# Substitutions in a minibinder against YjbR

Target, YjbR protein from Pseudonocardiaceae (possibly a single domain): MNEITNGLQALVARDFQFAHPRDADGGLVAVVGIRVHRGVFDIVQLFSEHEADAARIPGDEPDVLFPSKVLWRTTGPAHEVIAELLALSEPAPDLGAQPTGCWLPTHAGRSTWLAATA

Starting minibinder, 72 residues: SAEEVALALFEAEYPEEERERIRRAFRRAARRYGLSSVSVDDLVGPAAPDGRKLSPEEAEENFERRFRRLAQ

A model of the two together, with the target as the first chain:
Amino acid sequence: MNEITNGLQALVARDFQFAHPRDADGGLVAVVGIRVHRGVFDIVQLFSEHEADAARIPGDEPDVLFPSKVLWRTTGPAHEVIAELLALSEPAPDLGAQPTGCWLPTHAGRSTWLAATA
Amino acid sequence: SAEEVALALFEAEYPEEERERIRRAFRRAARRYGLSSVSVDDLVGPAAPDGRKLSPEEAEENFERRFRRLAQ
Repeated sequence: MNEITNGLQALVARDFQFAHPRDADGGLVAVVGIRVHRGVFDIVQLFSEHEADAARIPGDEPDVLFPSKVLWRTTGPAHEVIAELLALSEPAPDLGAQPTGCWLPTHAGRSTWLAATA
Repeated sequence: SAEEVALALFEAEYPEEERERIRRAFRRAARRYGLSSVSVDDLVGPAAPDGRKLSPEEAEENFERRFRRLAQ
């Protein structure tokens, strides 16, 4: 757990924002972190200490949870997935459209807006 | 579990002073509605349904609403 907490601290410092999607019974499904930066989405989904995935996705993807194109992806235990995500290089500046945020589903057909960082 | 990850995130997002304020707000709300057996750890991770970081004041309002519903 300490490694996961340390990794999460680093993600928070990197301006990731988090959501807590729930199933129909109100049970917590995952902790999802998203950073919208320089024309890409960096996304981590933490289902448990042992089951996580992360991806970097082009900023023009309409659905960040089910993208058609993925620039980078990994799966595994939470602490390893977070460490690999933190090790990614910053993307080159993208002079094209910059997303202002993304919608993340949270519960029962509802979504929250996670705004891009400055 | 996902709840354990959410608790770790609470510890990562909030300085100790804010964490203690939030815990006190939780205990006040739990006492007010007769739910003192509910662990603060069970509620801290889902304090914000939409995942937005809450101020301690917003967390108190959220605890009040949730405990009122549970007390019904």

The site spanned a target helix and the strands and loops beside it. On binder helix 1, Val5 sat against target Val31, Leu46 and Ser48, Leu9 against target Leu8 and Phe18, and Ala12 against target Leu8 and Gln9. Binder helix 3 and the following loop reached target His20, Arg22 and Thr112.

All structures and binding effects described here were computed, not measured.

## 1. A2D+D50N+G51A

With A2D+D50N+G51A present, the binder's hold on the target was predicted to loosen relative to the starting design. Binder Ala2 had rested on target Leu28, Asp50 had made a backbone hydrogen bond to target Thr112, and Gly51 had grazed target Phe18 and Ala19. The mutant could not be placed reliably, so its contacts were unknown. A charge beside the target's hydrophobic Leu28 may have been costly.

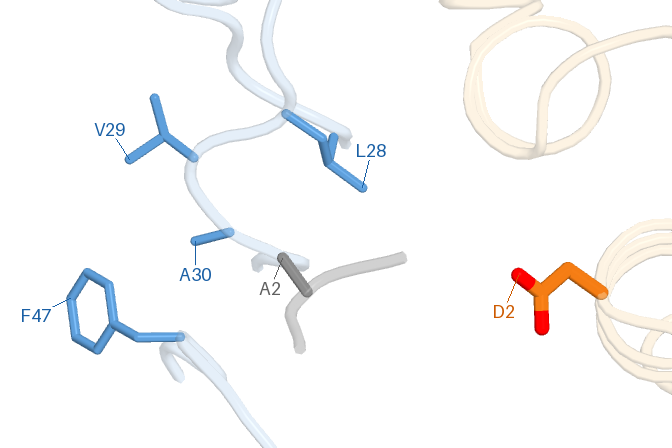
A2D laid onto the earlier pose, with the old side chain gray, the new one orange, and target Leu28, Val29, Ala30 and Phe47 blue. The close-ups each come from a single predicted structure, whose polar contacts are dashed; the discussion ignores those that don't recur across predictions.

## 2. A2L+L9V+G45I

With A2L+L9V+G45I in place, the binder appeared to roughly match the starting design in predicted binding. Binder Leu2 reached beyond target Leu28 to Val29, Ala30 and Phe47, and binder Val9 added target Val31. However, binder Ile45 lacked glycine's backbone hydrogen bond to target His20. Gains and losses may have cancelled, and the substitutions were not kept.

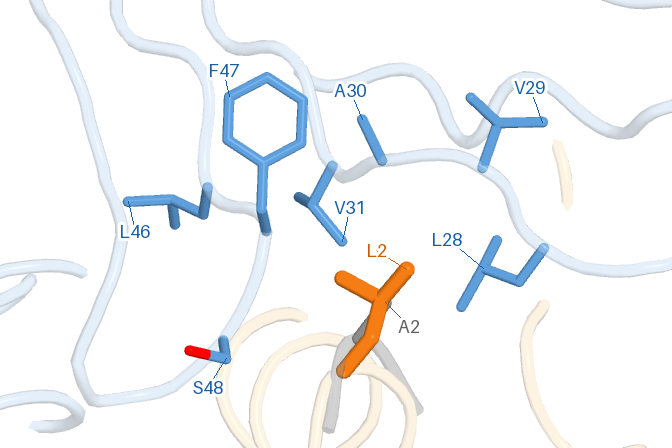
A2L with target Leu28, Val29, Ala30 and Phe47.

## 3. V5L+A8Q+A12L

In predicted binding, the V5L+A8Q+A12L mutant was impaired compared with the starting design. All three substitutions enlarged side chains facing the target, including binder Ala8, which had only brushed target Met1, Thr5 and Leu8. Crowding along helix 1 was a possible cause, though no dependable structure emerged to show it.

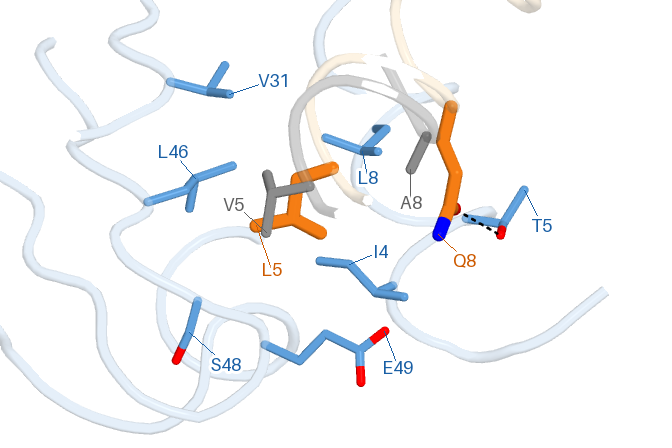
V5L and A8Q with target Ile4, Thr5, Leu8, Val31 and Leu46.

## 4. E3R+V5L+R52F

The E3R+V5L+R52F mutant was computed to be about as good a binder as the starting design, and was not kept. Binder Leu5 gained target Ile4 and Phe47 but left Val31, while binder Phe52 found target Thr112 and Leu114. Against that, binder Arg3 made little contact with target Leu28, and binder Leu9 lost target Leu8. Leucine at position 5 was thus tolerated, at least in this combination.

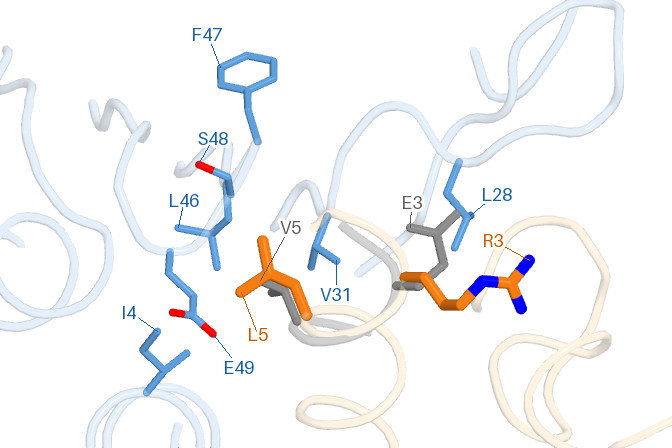
V5L and E3R with target Ile4, Leu28, Val31, Leu46 and Phe47.

## 5. V5L+Y33R+D50N

Relative to the starting design, V5L+Y33R+D50N was predicted to disfavor complex formation. The bound arrangement became uncertain. Binder Tyr33 had made no lasting target contact, whereas Val5 and Asp50 had both been at the interface. D50N also appeared in mutant 1, which made it a suspect without isolating it.

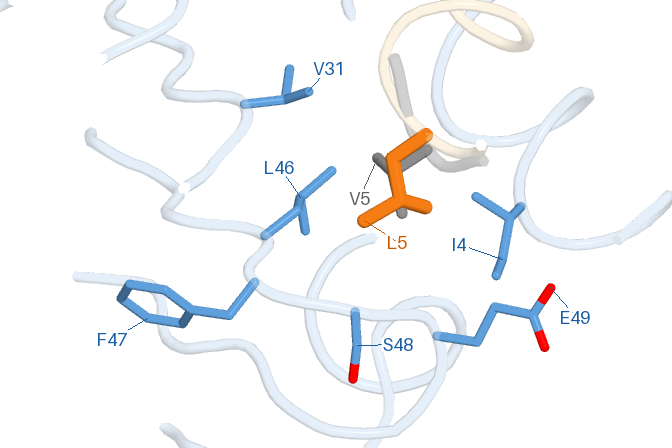
V5L with target Ile4, Val31, Leu46 and Ser48.

## 6. V5I+G45S+P49K

When it came to V5I+G45S+P49K, predicted binding got better, and this mutant replaced the starting design as the best design so far. Binder Ile5 kept target Val31, Leu46 and Ser48 and added target Ile4 and Glu49. Isoleucine retains valine's β-branch with one more carbon, so it may have filled this largely hydrophobic pocket more fully. Binder Ser45 hydrogen-bonded to target Arg22, replacing glycine's bond to target His20, while binder Lys49 had no stable partner. All three were carried forward, their separate shares unknown.

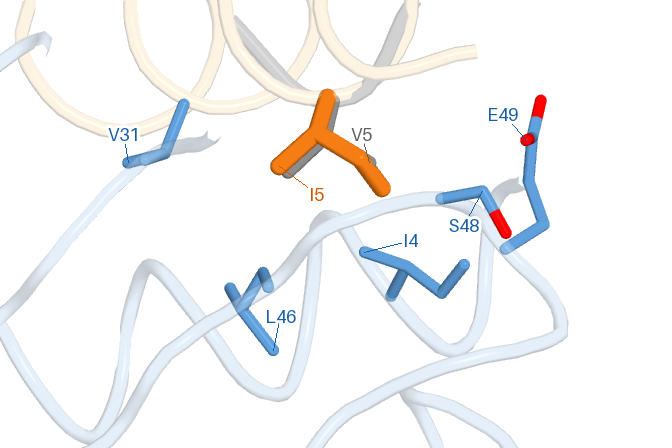
V5I with target Ile4, Val31, Leu46, Ser48 and Glu49.

## 7. E13L+D42E+N62G

With E13L+D42E+N62G present, the binder's modelled hold stayed about level with the best design so far. Binder Leu13 settled against target Val12, which glutamate had only skimmed. Binder Glu42 just reached target Arg22, and position 62 stayed clear of the target. The added hydrophobic contact brought no evident net gain, so mutant 6 remained the base.

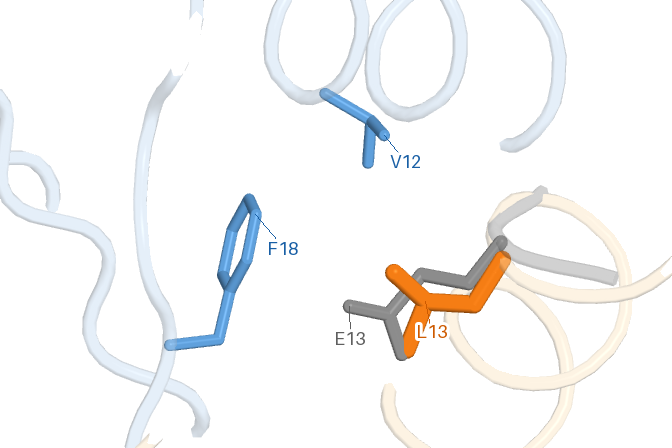
E13L with target Val12 and Phe18.

## 8. I5S+A12Q+D41L

With I5S+A12Q+D41L in place, the binder was predicted to fall far short of the best design so far. No trustworthy complex was obtained. Serine put a small polar group where binder Ile5 had filled its pocket, glutamine added bulk beside target Leu8 and Gln9, and leucine could not form the salt bridge that binder Asp41 had made with target Arg22. Any of these could have contributed.

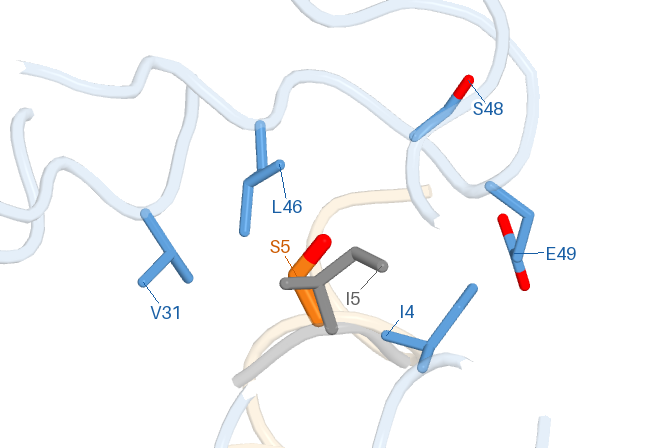
I5S laid onto the earlier pose, with target Ile4, Val31 and Leu46.

## 9. I5A+D50N+G51E

In computed binding, the I5A+D50N+G51E mutant was severely impaired against the best design so far, and its placement was unresolved. Alanine was probably too short to span target Ile4, Val31 and Leu46 as binder Ile5 had. Binder Asp50, hydrogen-bonded to target Thr112, lost its charge, and binder Gly51 acquired a side chain near target Gln17, Phe18 and Leu114, where room may have been limited.

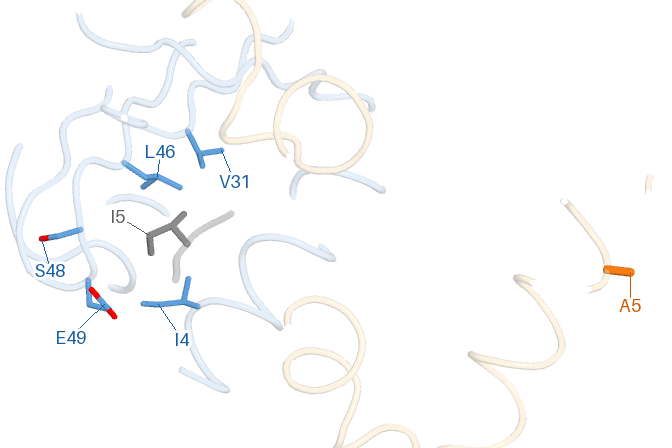
I5A laid onto the earlier pose, with target Ile4, Val31 and Leu46.

## 10. E4A+A47V+A48L

The E4A+A47V+A48L mutant was predicted to be a better binder than the best design so far. Binder Glu4 had lain against target Glu49, so alanine, which only grazed target Met1, plausibly relieved repulsion between two negative charges. Binder Leu48 leaned on target His20, offering more nonpolar surface than alanine had. Binder Val47 made no persistent contact. All three were carried forward.

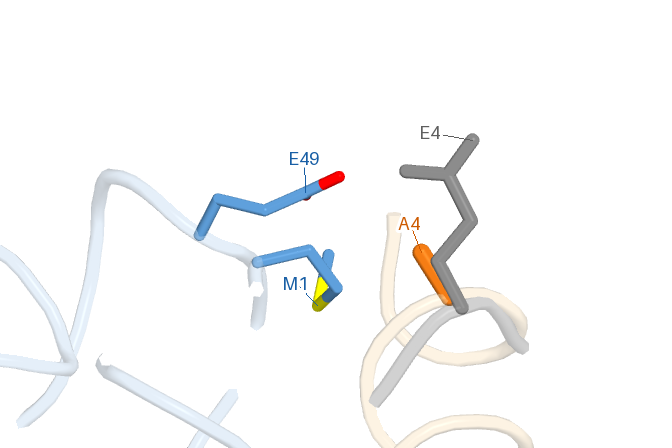
E4A with target Met1 and Glu49.

## 11. I5R+A12M+S45E

Relative to the best design so far, I5R+A12M+S45E was predicted to strongly disfavor complex formation. No reliable binding mode was found. Long, charged arginine seemed a poor fit for the pocket that had held binder Ile5. Binder Met12 may also have crowded target Leu8 and Gln9, and S45E removed the hydroxyl from a residue that had bonded to target Arg22.

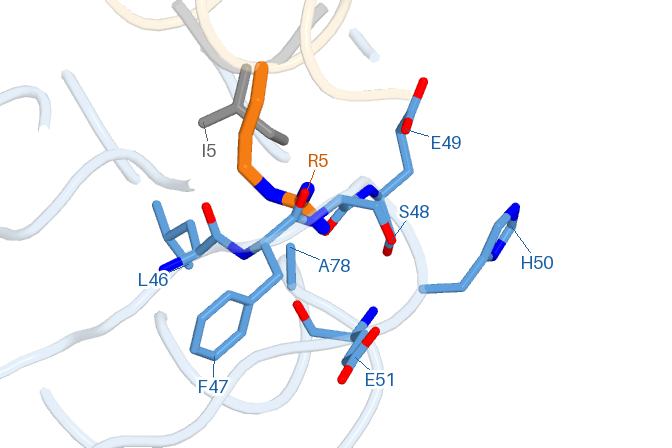
I5R laid onto the earlier pose, with target Leu46, Phe47, Ser48 and Glu49.

## 12. E11A+E13L+P46L

As for E11A+E13L+P46L, computed binding improved on the best design so far, and all three were carried forward. Binder Leu13 made a hydrophobic contact with target Val12, while position 11 still only brushed target Thr5 and Gln9 and position 46 stayed out of contact. The salt bridge to target Arg22 passed from binder Asp41 to Asp42, with Asp41 now making a backbone hydrogen bond to that arginine and touching target Leu28. Binder Asp50 lost target Ala19 and His20. Since Leu13 had made the same contact in mutant 7 without a gain, it did not clearly explain the result alone.

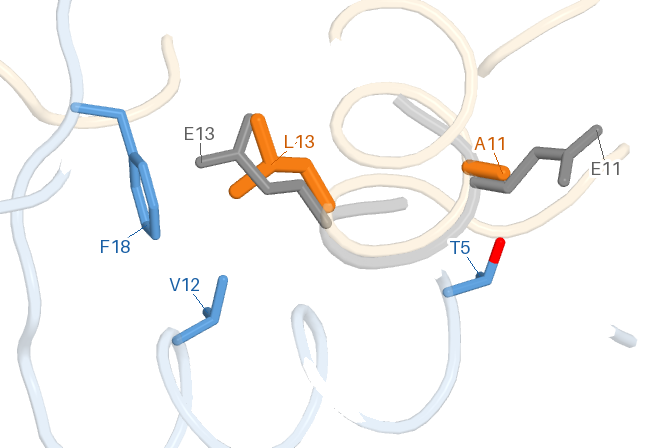
E11A and E13L with target Thr5, Val12 and Phe18.

## 13. L9K+L48P+D50K

With L9K+L48P+D50K present, the binder's hold was expected to be far looser than that of the best design so far. The complex could not be modelled with confidence. Binder Leu9 had covered target Leu8 and Phe18, and binder Leu48 had covered target Phe18 and His20. Lysine and proline probably disrupted this nonpolar packing from both sides, while D50K reversed a charge near target Thr112.

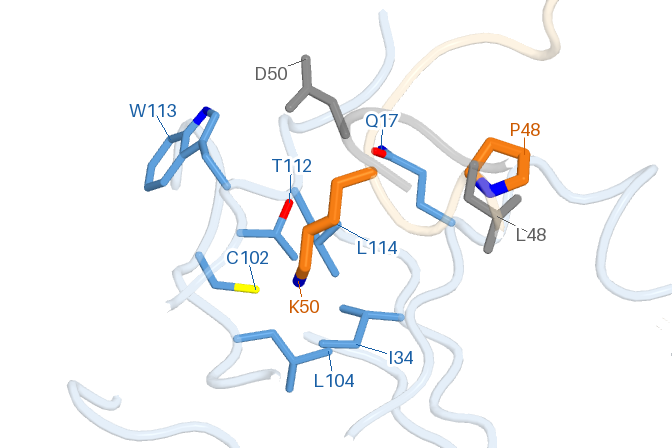
D50K and L48P laid onto the earlier pose, with target Gln17, Thr112, Trp113 and Leu114.

## 14. A8W+L48Y+D50Y

With A8W+L48Y+D50Y in place, the binder was predicted to underperform the best design so far by a wide margin. Binder Trp8 traded alanine's contact with target Thr5 for target Asn2, Ile4 and Glu49, and both tyrosines kept their predecessors' neighbors. Elsewhere, binder Val44 lost its backbone hydrogen bond to target His20, Ala2 lost target Val29, and Arg52 lost target Gln17. The bulky rings may have shifted the binder off its seat.

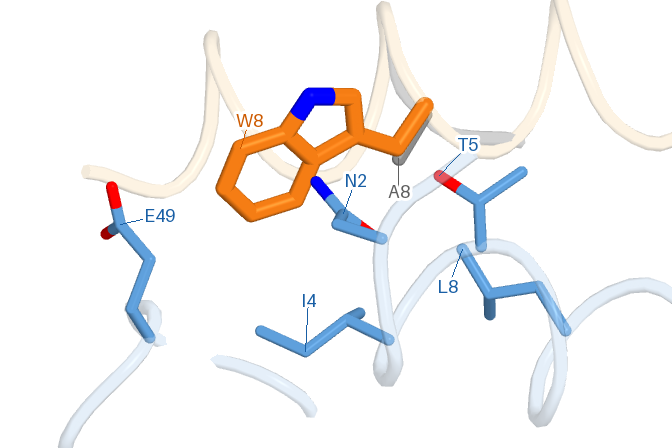
A8W with target Asn2, Ile4, Thr5, Leu8 and Glu49.

## 15. I5V+A6V+D50E

In modelled binding, the I5V+A6V+D50E mutant was greatly impaired compared with the best design so far, with no well-defined complex. Valine at binder position 5 had been workable in the starting design, so the reversion seemed unlikely to be the whole cause. Binder Ala6, near target His20, Leu28 and Val31, and binder Asp50, near target Thr112, may have had little room to grow.

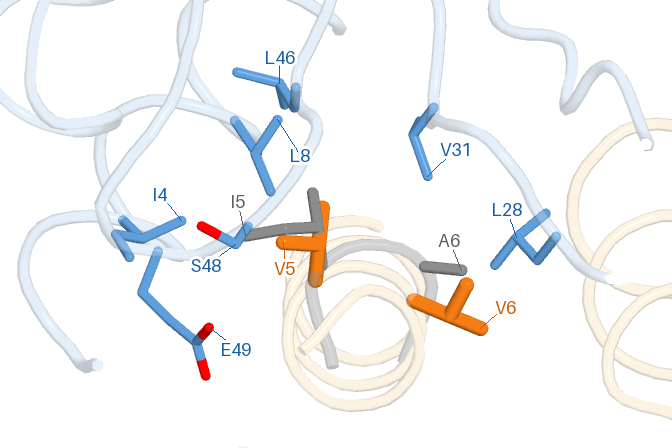
I5V and A6V with target Ile4, Leu28, Val31 and Leu46.

## 16. A2F+D42E+L48F

The A2F+D42E+L48F mutant was computed to be a far worse binder than the best design so far. Binder Phe2 added target Val31 but lacked alanine's backbone-to-backbone hydrogen bond with target Phe47. Binder Glu42 and Phe48 kept the existing partners. Despite extra packing elsewhere, backbone hydrogen bonds from binder Asp41 to target Arg22 and from binder Val44 to target His20 also disappeared. These losses may have outweighed the added contact.

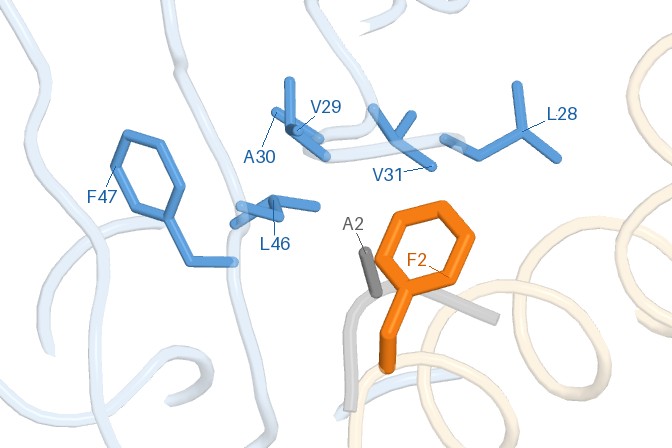
A2F with target Leu28, Val29, Ala30, Val31 and Phe47.

## Final design

The best design overall was mutant 12, carrying E4A+V5I+E11A+E13L+G45S+P46L+A47V+A48L+P49K. It was predicted to bind far better than the starting design, with a confidently modelled interface.

Final sequence: SAEAIALALFAALYPEEERERIRRAFRRAARRYGLSSVSVDDLVSLVLKDGRKLSPEEAEENFERRFRRLAQ

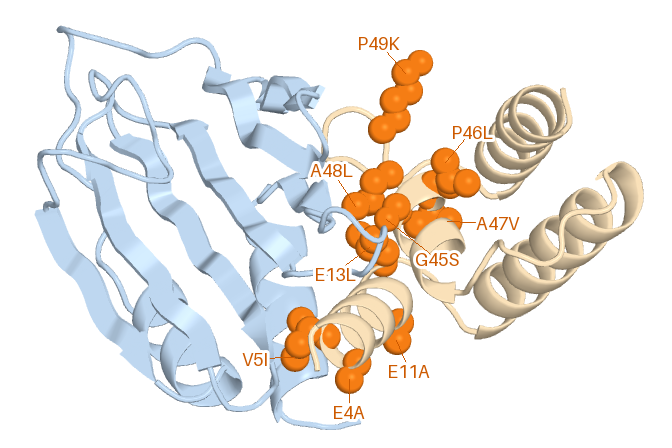
The final complex, with the target pale blue, the binder pale orange and side chains that differ from the start as orange spheres.

## What this target wants from a binder

The predictions favored a hydrophobic face on binder helix 1: Ile5 in the pocket of target Ile4, Val31 and Leu46, Leu9 on target Leu8 and Phe18, and Leu13 on target Val12. Around these they favored alanine at binder positions 2, 6, 8 and 12, and an uncharged position 4 near target Glu49. On helix 3 and its loop, they favored acidic residues at 41 and 42 beside target Arg22, Leu48 on target Phe18 and His20, and retention of Asp50. Binder Ala2, Val44 and Gly51 supplied backbone hydrogen bonds to target Phe47, His20 and Phe18, respectively.

The predictions argued against small or charged residues at binder position 5, a charge at 9, and aromatic bulk at 2, 8 or 48, which came with lost backbone hydrogen bonds. Every mutant that replaced binder Ala12 or Asp50 was also predicted to bind worse. Because substitutions always came in threes, these preferences for single positions remained inferences.